User: The site on this bacterial response regulatory domain-containing protein mixes greasy side chains with acidic ones, across helices and loops. How can a nanobody cover the first kind while accommodating the second?

Target: MKTILIVEDERAIAALLSTVLEDEGYRVVMATNGREGLTRLAESLPNLILCDVMMPLLDGIEMCRTLQTNPAYRSVPIVLMTAARRSFSRDHCNYATVLYKPFELDRLLETVAHLIGGTDS

Starting nanobody: EVQLVESGGGVVQPGRSLRLSCAASGFTIRFSYMHWVRQAPGKGLEWIGYIRDKGRTDYNPSLKSLVTISRDDSTNTLYLQMNSLRAEDTAIYYCAKEEISISSYLYRAGLAYWGKGTLVTVSS

Backbone model:
Amino acid sequence: MKTILIVEDERAIAALLSTVLEDEGYRVVMATNGREGLTRLAESLPNLILCDVMMPLLDGIEMCRTLQTNPAYRSVPIVLMTAARRSFSRDHCNYATVLYKPFELDRLLETVAHLIGGTDS
Amino acid sequence: EVQLVESGGGVVQPGRSLRLSCAASGFTIRFSYMHWVRQAPGKGLEWIGYIRDKGRTDYNPSLKSLVTISRDDSTNTLYLQMNSLRAEDTAIYYCAKEEISISSYLYRAGLAYWGKGTLVTVSS
């Protein structure tokens, strides 16, 4: 069973994403900010991180930069979610892809399946 | 571009069964919530049911025993099986794709894309 860490501070969106990803057969771990996200990562390594860029306390780019400096986490794909239409330097965060808000849920599900799906036939 | 094309309608005798098809293009049906909806002559839209992800379905309670929704992910095609057809099942049958749009603070859901429909006429 593949595990997804969702780092999202908006409760309605976090609840939706958790529900639909669990229905797809993933185990979901939740964090409401980047610091909590790092705490969850120290407890258990997920197969994918789905992370909102704009969050209070520690934002998604800063969390990604912290992870990039640690070899234990470098292989975990990171999908960013953002309303910002600017480019993101990969020198600061080597993310797998970006989902620009607003996006369709089926786009997110397809993205996750592409990056970590297919291990259970 | 999202496209949905229904087929399989026609004239059928009461008591018979009929399977409708909906060919989808421009998206992967596997990851979408797909619905069947019908409209009898002079009536409003009546929701039949949907299918989601691992083939889980939900149906209009008044139609639950008469219909089965399925899909074939390899051909990107949605199906509606209807049994024991009655004259009151005469309608235009539509397939529709639900769009769930995720923004910064909320999400919105609705049937955003529809086919042109296929006519089913149940008559002796």
């Amino acid at each position: 069973m593949k595990t997804i860490l969702i780092v999202e501070d908006e409760r309605a969106i976090a609840a939706l994403l958790s529900t639909v990803l669990e229905d797809e057969g993933y185990r979901v771990v939740m964090a409401t900010n980047g610091r909590e996200g790092l705490t969850r990562l120290a407890e258990s390594l997920p197969n994918l991180i789905l992370c909102d860029v704009m969050m209070p306390l520690l934002d998604g780019i800063e969390m990604c930069r912290t992870l990039q400096t640690n070899p234990a986490y470098r292989s975990v794909p990171i999908v960013l979610m953002t309303a910002a239409r600017r480019s993101f330097s990969r020198d600061h965060c080597n993310y797998a892809t970006v989902l620009y808000k607003p996006f369709e849920l089926d786009r997110l599900l397809e993205t996750v399946a592409h990056l970590i799906g297919g291990t259970d036939s | 571009e999202v496209q949905l094309v229904e087929s399989g309608g026609g004239v059928v005798q009461p008591g018979r069964s009929l399977r409708l098809s909906c060919a989808a293009s421009g998206f992967t049906i596997r990851f979408s919530y797909m619905h069947w909806v019908r409209q009898a002559p002079g009536k409003g839209l009546e929701w039949i049911g949907y299918i989601r992800d691992k083939g889980r379905t939900d149906y209009n309670p008044s139609l639950k025993s008469l219909v089965t929704i399925s899909r074939d992910d390899s051909t990107n095609t949605l199906y509606l099986q209807m049994n024991s057809l009655r004259a009151e099942d005469t309608a235009i049958y539509y397939c529709a794709k639900e769009e769930i749009s995720i923004s910064s603070y909320l999400y919105r859901a609705g049937l955003a894309y529809w086919g042109k429909g296929t006519l089913v006429t149940v008559s002796s």

Reply: Burying hydrocarbon is generally favorable, while taking water away from a carboxylate costs energy unless a polar partner replaces it. Every structure and binding change discussed here is computed, and none is confirmed by measurement. Numbering runs sequentially along each chain and follows no antibody scheme.

User: Is the first trial, D53S in the binder's CDR2, a gain or a loss?

Reply: A predicted gain. Binder D53 rests against target E24, with its negative charge close to both E24 and D23. Serine is neutral and makes a hydrogen bond to E24, so relief from repulsion is a likely explanation. The edit is carried forward.

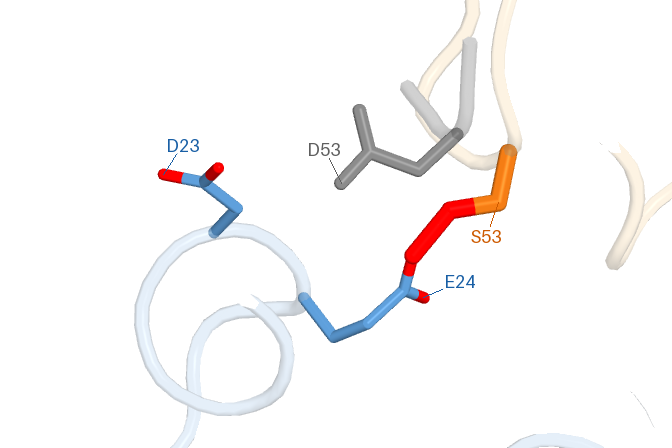
D53S beside target D23 and E24, with the old side chain gray, the new one orange and target residues blue. These views use one predicted model apiece and draw its polar contacts as dashes; the description keeps to bonds found in a majority of the models.

User: If K54G in CDR2 and S101I in CDR3 are made together, does binding suffer?

Reply: No, predicted binding improves greatly. Binder K54 lies against target E24 without forming a salt bridge, whereas G54 hydrogen-bonds to it through the backbone. Binder S101 only grazes target P102 and F103, while I101 settles against E104. Binder Y107 also gains contact with target A12. Neither edit can be credited alone, and both are kept.

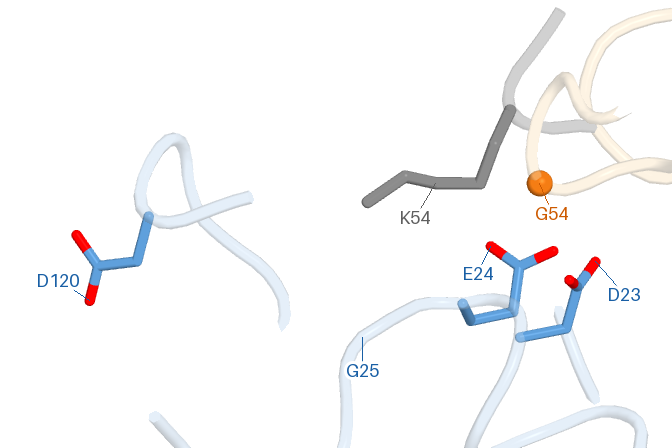
K54G with target D23, E24, G25 and D120.

User: In which direction does S104T, in CDR3, push binding?

Reply: Nowhere much, by the prediction. Serine and threonine alike only brush target I13, A83 and K101, so the extra methyl group seems to have little to do. The binder keeps S104.

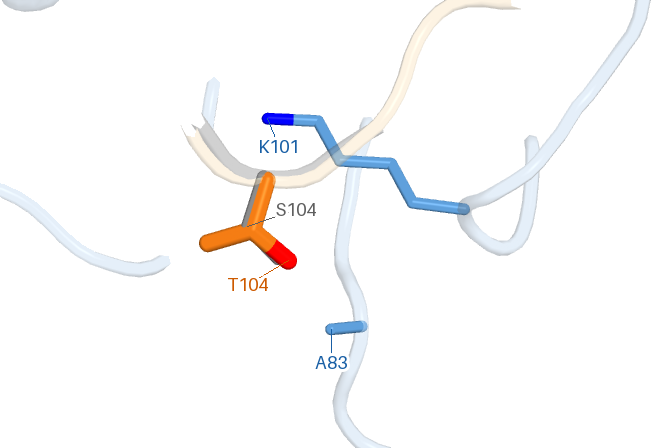
S104T with target A83 and K101.

User: How does the CDR3 pair I100E and I102L fare against the best design so far?

Reply: It is predicted to fare far worse. Binder I100 sits against target L105, and I102 against target I13, L16, F103 and L105. Their backbones hydrogen-bond to those of L105 and F103, respectively. The variant cannot be placed reliably, so its contacts are unknown. Adding charge and changing side-chain branching could each disturb this greasy patch. Both edits are dropped.

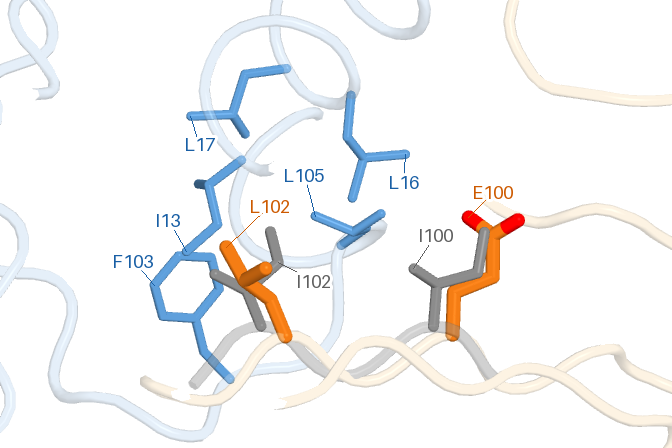
I102L and I100E with target I13, L16, L17, F103 and L105.

User: Is R56K in CDR2 with K97S in CDR3 a gain or a loss?

Reply: A large predicted loss. Binder K56 forms a salt bridge with target D23, which R56 hardly reaches in the best design so far. But S97 gives up the lysine's bridges to target E104 and D106, and binder S32 loses its hydrogen bond to D106. Those losses probably outweigh the new bridge, though the trial does not separate the edits. Neither is kept.

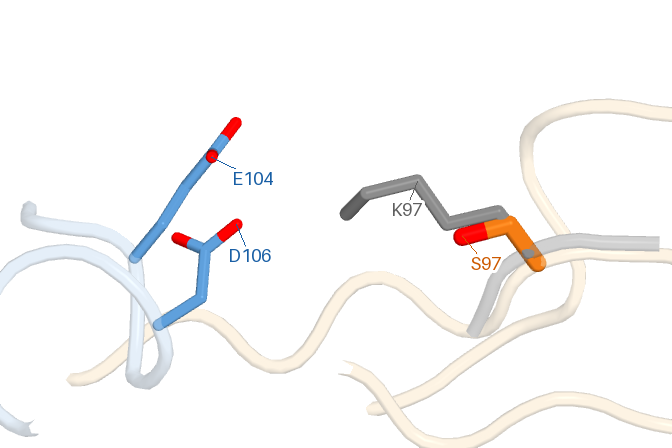
K97S with target E104 and D106.

User: Does binding suffer with I101Y in CDR3?

Reply: Yes, it is expected to suffer. Binder I101 leans on target E104; tyrosine keeps that contact, adds a hydrogen bond to E104 and reaches F103. These richer contacts do not explain the decline. I101 stays.

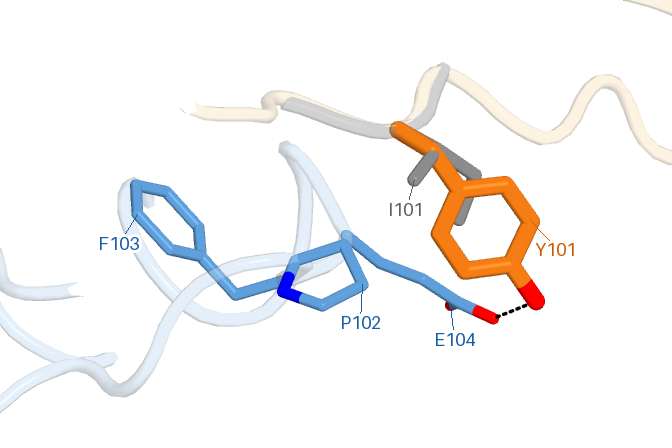
I101Y with target P102, F103 and E104.

User: Which way does F31L, in CDR1, push binding?

Reply: Sharply downward in the prediction. Binder F31 lies across L109, E110 and A113 on a target helix, while leucine reaches only L109 and E110. Both side chains are hydrophobic, which suggests that the broad, flat ring matters. F31 stays.

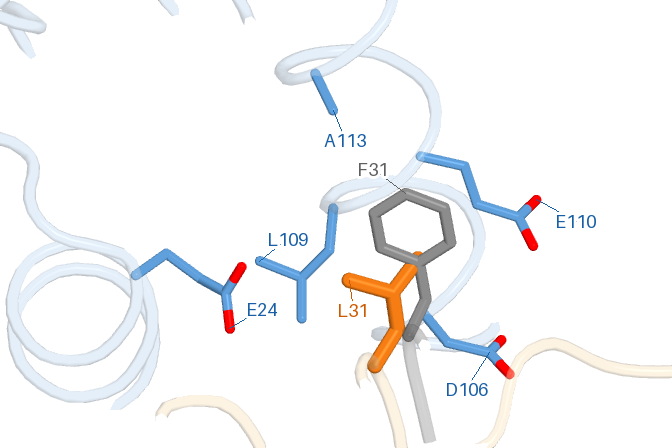
F31L with target E24, D106, L109, E110 and A113.

User: How do F31Y and Y33P, both in CDR1, fare together?

Reply: About equally in predicted binding. Binder Y31 keeps target L109 and E110, and exchanges A113 for E24 and D106. Binder Y33 only skims target V20 and D23, and proline makes no lasting contact. Elsewhere, binder T28 gains a hydrogen bond to target E110 and binder S53 presses against E24, while binder I102 loses target L16. Retaining a ring at 31 may be what sustains the fit. Neither edit is adopted.

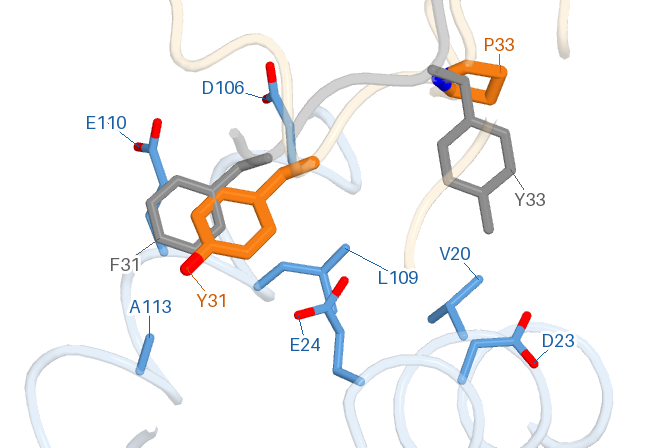
F31Y and Y33P with target V20, D23, E24, D106, L109, E110 and A113.

User: Is I100E with S104E, both in CDR3, a gain or a loss?

Reply: A large computed loss. Binder E100 retains the backbone hydrogen bond and contact with target L105, and binder E104 remains peripheral, near target E10, I13 and K101. Nearby, however, binder I102 loses target L16 and binder Y107 loses A12 and L16, although binder L106 picks up L16. Extra negative charge facing an acidic target may unsettle the loop. Both edits are dropped.

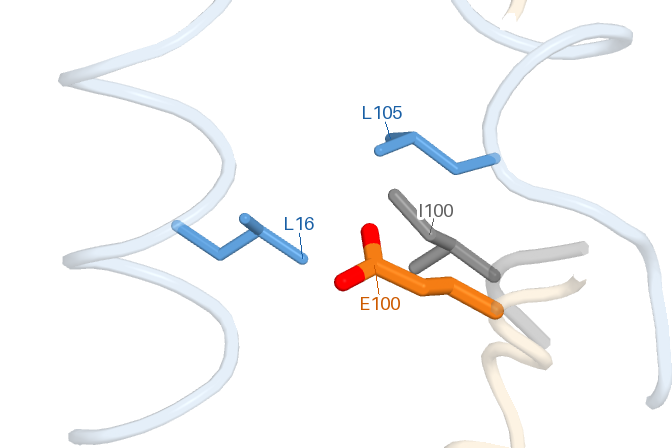
I100E with target L16 and L105.

User: If G54L is made in CDR2, does binding suffer?

Reply: Yes, modelled binding weakens. Leucine rests on target E24, as the starting lysine does, and the backbone hydrogen bond to E24 disappears. Glycine may permit a backbone shape that both larger residues disfavor. G54 stays.

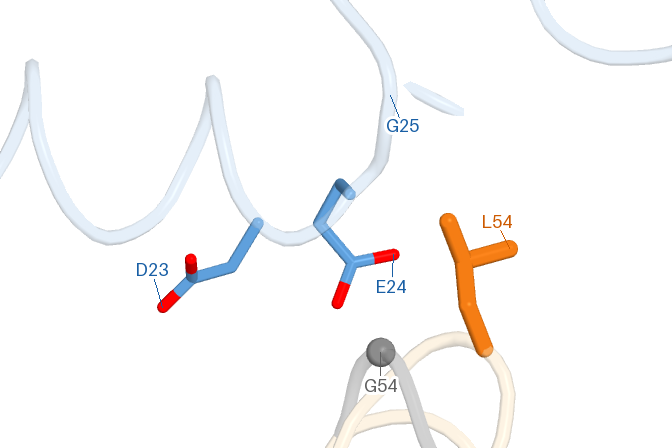
G54L with target D23, E24 and G25.

User: In which direction do the CDR3 edits E99V and L106G push binding?

Reply: Upward, according to the prediction. Binder E99 holds a negative charge next to target E104, and valine keeps the contact without the charge. Binder position 106 stays marginal, skimming target I13 as leucine and E10 and I13 as glycine. Binder R56 also settles against target D23. Reduced repulsion is plausible, but neither edit is tested alone. Both are carried forward.

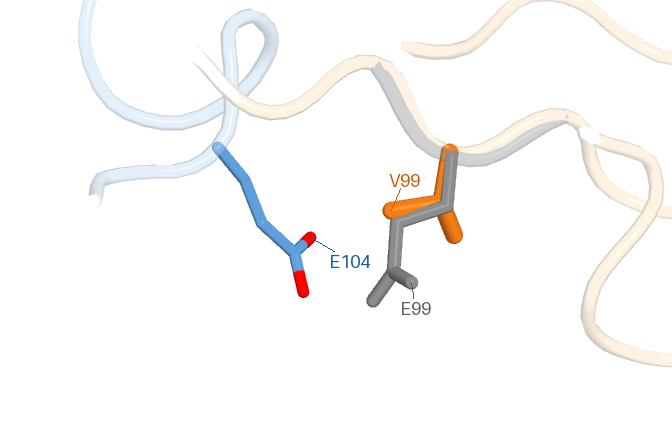
E99V with target E104.

User: How does R52E, in CDR2, fare against the best design so far?

Reply: It is predicted to fare worse. Binder R52 forms a salt bridge with target D23, whereas glutamate puts one negative charge beside another. Binder R56 also stops resting against D23. Exchanging attraction for repulsion is the likely cause, and R52 stays.

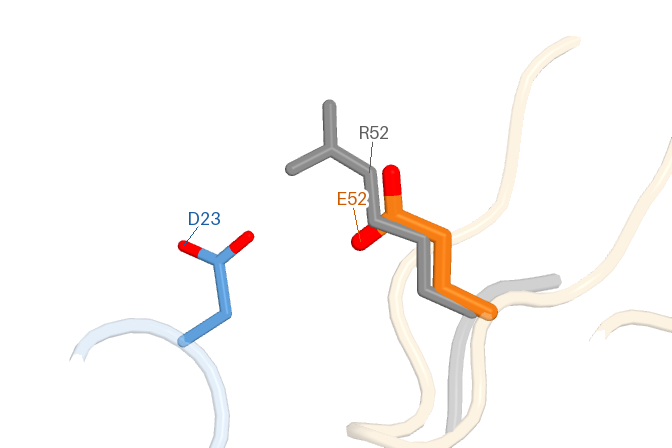
R52E with target D23.

User: Is F31K in CDR1 with I100L in CDR3 a gain or a loss?

Reply: A large loss is expected. Binder K31 forms a salt bridge with target E24 but abandons the ring's contacts with D106, L109, E110 and A113. Binder S53 and G54 lose their hydrogen bonds to E24, and R56 its close fit against target D23. Binder L100 preserves the contact and backbone bond with target L105, so suspicion falls mainly on F31K, without proof. Neither is kept.

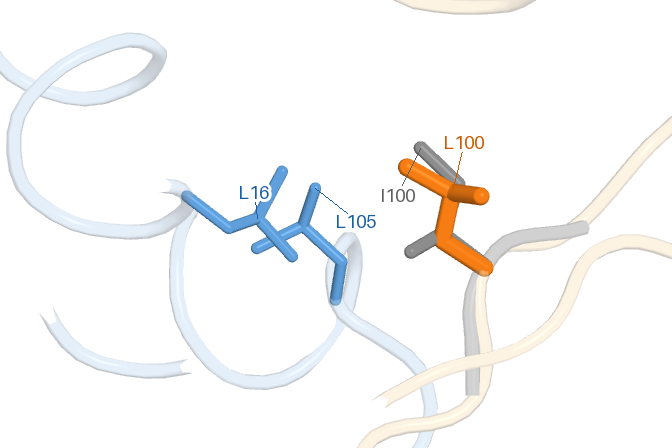
I100L with target L16 and L105.

User: Does binding suffer with S53A in CDR2 and I101L in CDR3?

Reply: No, predicted binding holds about steady. Binder A53 loses the hydrogen bond to target E24 and only brushes E24 and L109. Binder L101 keeps target E104 and adds P102 and F103, while binder R56 eases off target D23. The edits may offset each other, or avoiding an acid at 53 may matter more than the hydrogen bond. S53 and I101 remain.

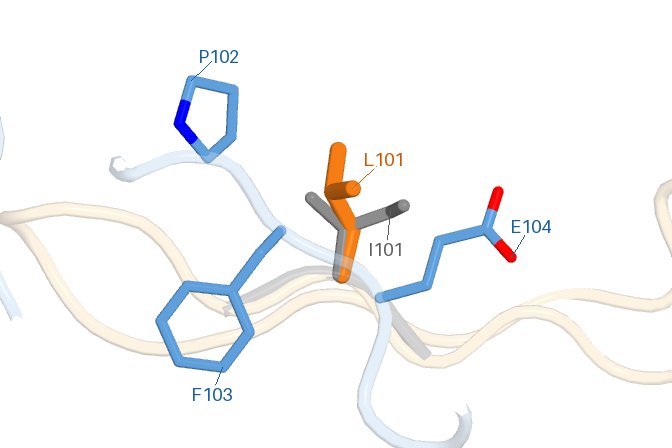
I101L with target P102, F103 and E104.

User: Which way does I102S, in CDR3, push binding?

Reply: Steeply downward, as modelled. Serine keeps the backbone hydrogen bond and contact with target F103 but loses I13, L16 and L105. Binder I101 shifts from target E104 to P102, binder R56 loosens against target D23, and binder T28 gains a hydrogen bond to target E110. A small polar side chain probably leaves the hydrophobic patch unfilled. I102 stays.

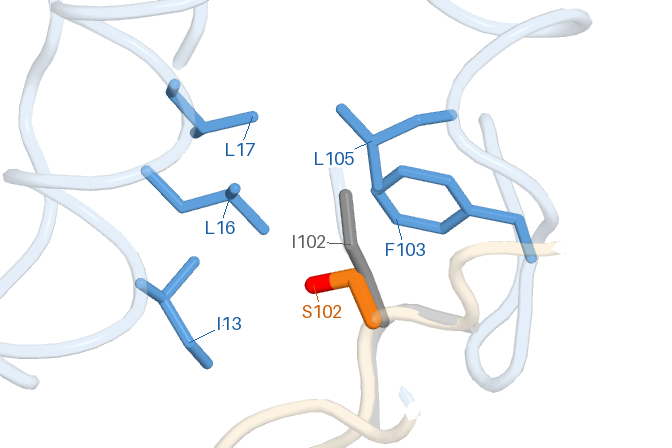
I102S with target I13, L16, L17, F103 and L105.

User: How does the CDR3 pair Y105A and Y107N fare?

Reply: Far worse, by the prediction. Binder Y105 only grazes target E10, and alanine has no stable contact. Binder Y107 covers target A12 and L16, while asparagine keeps just L16. Binder I102 also loses target L16 and L105, and binder R56 no longer nestles against target D23. One or both tyrosines may brace the loop. Both edits are dropped.

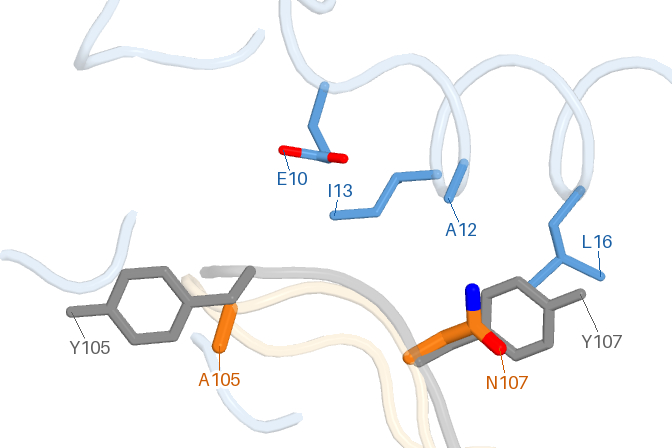
Y107N and Y105A with target E10, A12, I13 and L16.

User: Is S32D in CDR1 with S53T in CDR2 a gain or a loss?

Reply: A predicted loss. Binder S32 scarcely meets target D106 here, whereas aspartate presses a like charge against it. Binder T53 keeps the hydrogen bond to target E24 and adds contacts with V20 and L109. Binder F31 and I101 gain target E24 and P102, respectively, while binder R56 eases off D23. Repulsion at 32 may outweigh the added contacts, though neither edit is isolated. Neither is kept.

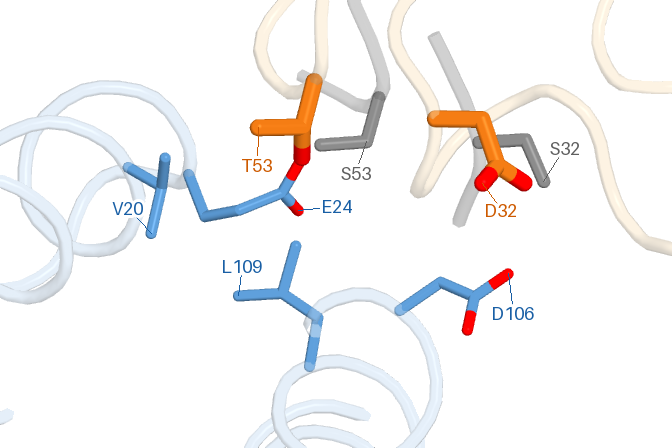
S53T and S32D with target V20, E24, D106 and L109.

User: Which design ranks best overall?

Reply: The one carrying D53S, K54G, E99V, S101I and L106G. It is predicted to bind far better than the start, and its interface is modelled with confidence.

Its sequence: EVQLVESGGGVVQPGRSLRLSCAASGFTIRFSYMHWVRQAPGKGLEWIGYIRSGGRTDYNPSLKSLVTISRDDSTNTLYLQMNSLRAEDTAIYYCAKEVIIISSYGYRAGLAYWGKGTLVTVSS

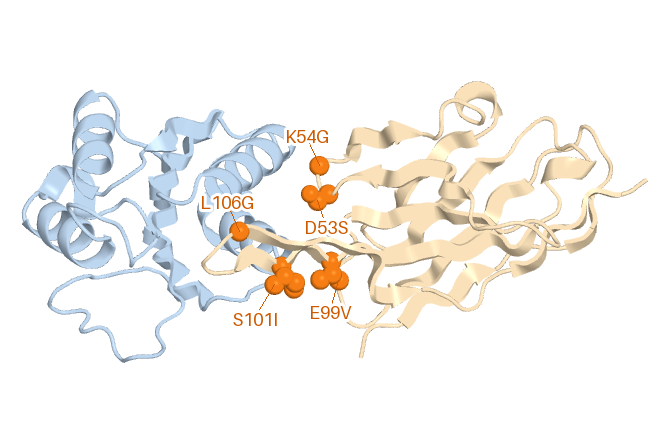
The whole final complex, with the target pale blue, the binder pale orange and side chains that differ from the start as orange spheres.

User: What does this target want from a binder?

Reply: The predictions favor a hydrophobic CDR3 core. Binder I100 and I102 pair their backbones with target L105 and F103, I102 fills the patch around target I13 and L16, and binder Y107 covers A12 and L16. In CDR1, they favor an aromatic ring at 31 against target L109 and E110.

Around that core, they favor positive partners for the target's acids: binder K97 for E104 and D106, and binder R52 for D23. Binder R30 and R56 also bridge to E24 and D23, though neither is tested alone. Near target E24, the preference is for a small neutral residue at binder 53 and glycine at 54. Against target E104, the best design has aliphatic side chains at binder 99 and 101.

The predictions argue against acids at binder 52 and 53 and, on evidence from paired edits, at 32, 99 and 100. They also disfavor leucine at 31 or 54, tyrosine at 101 and a small polar residue at 102.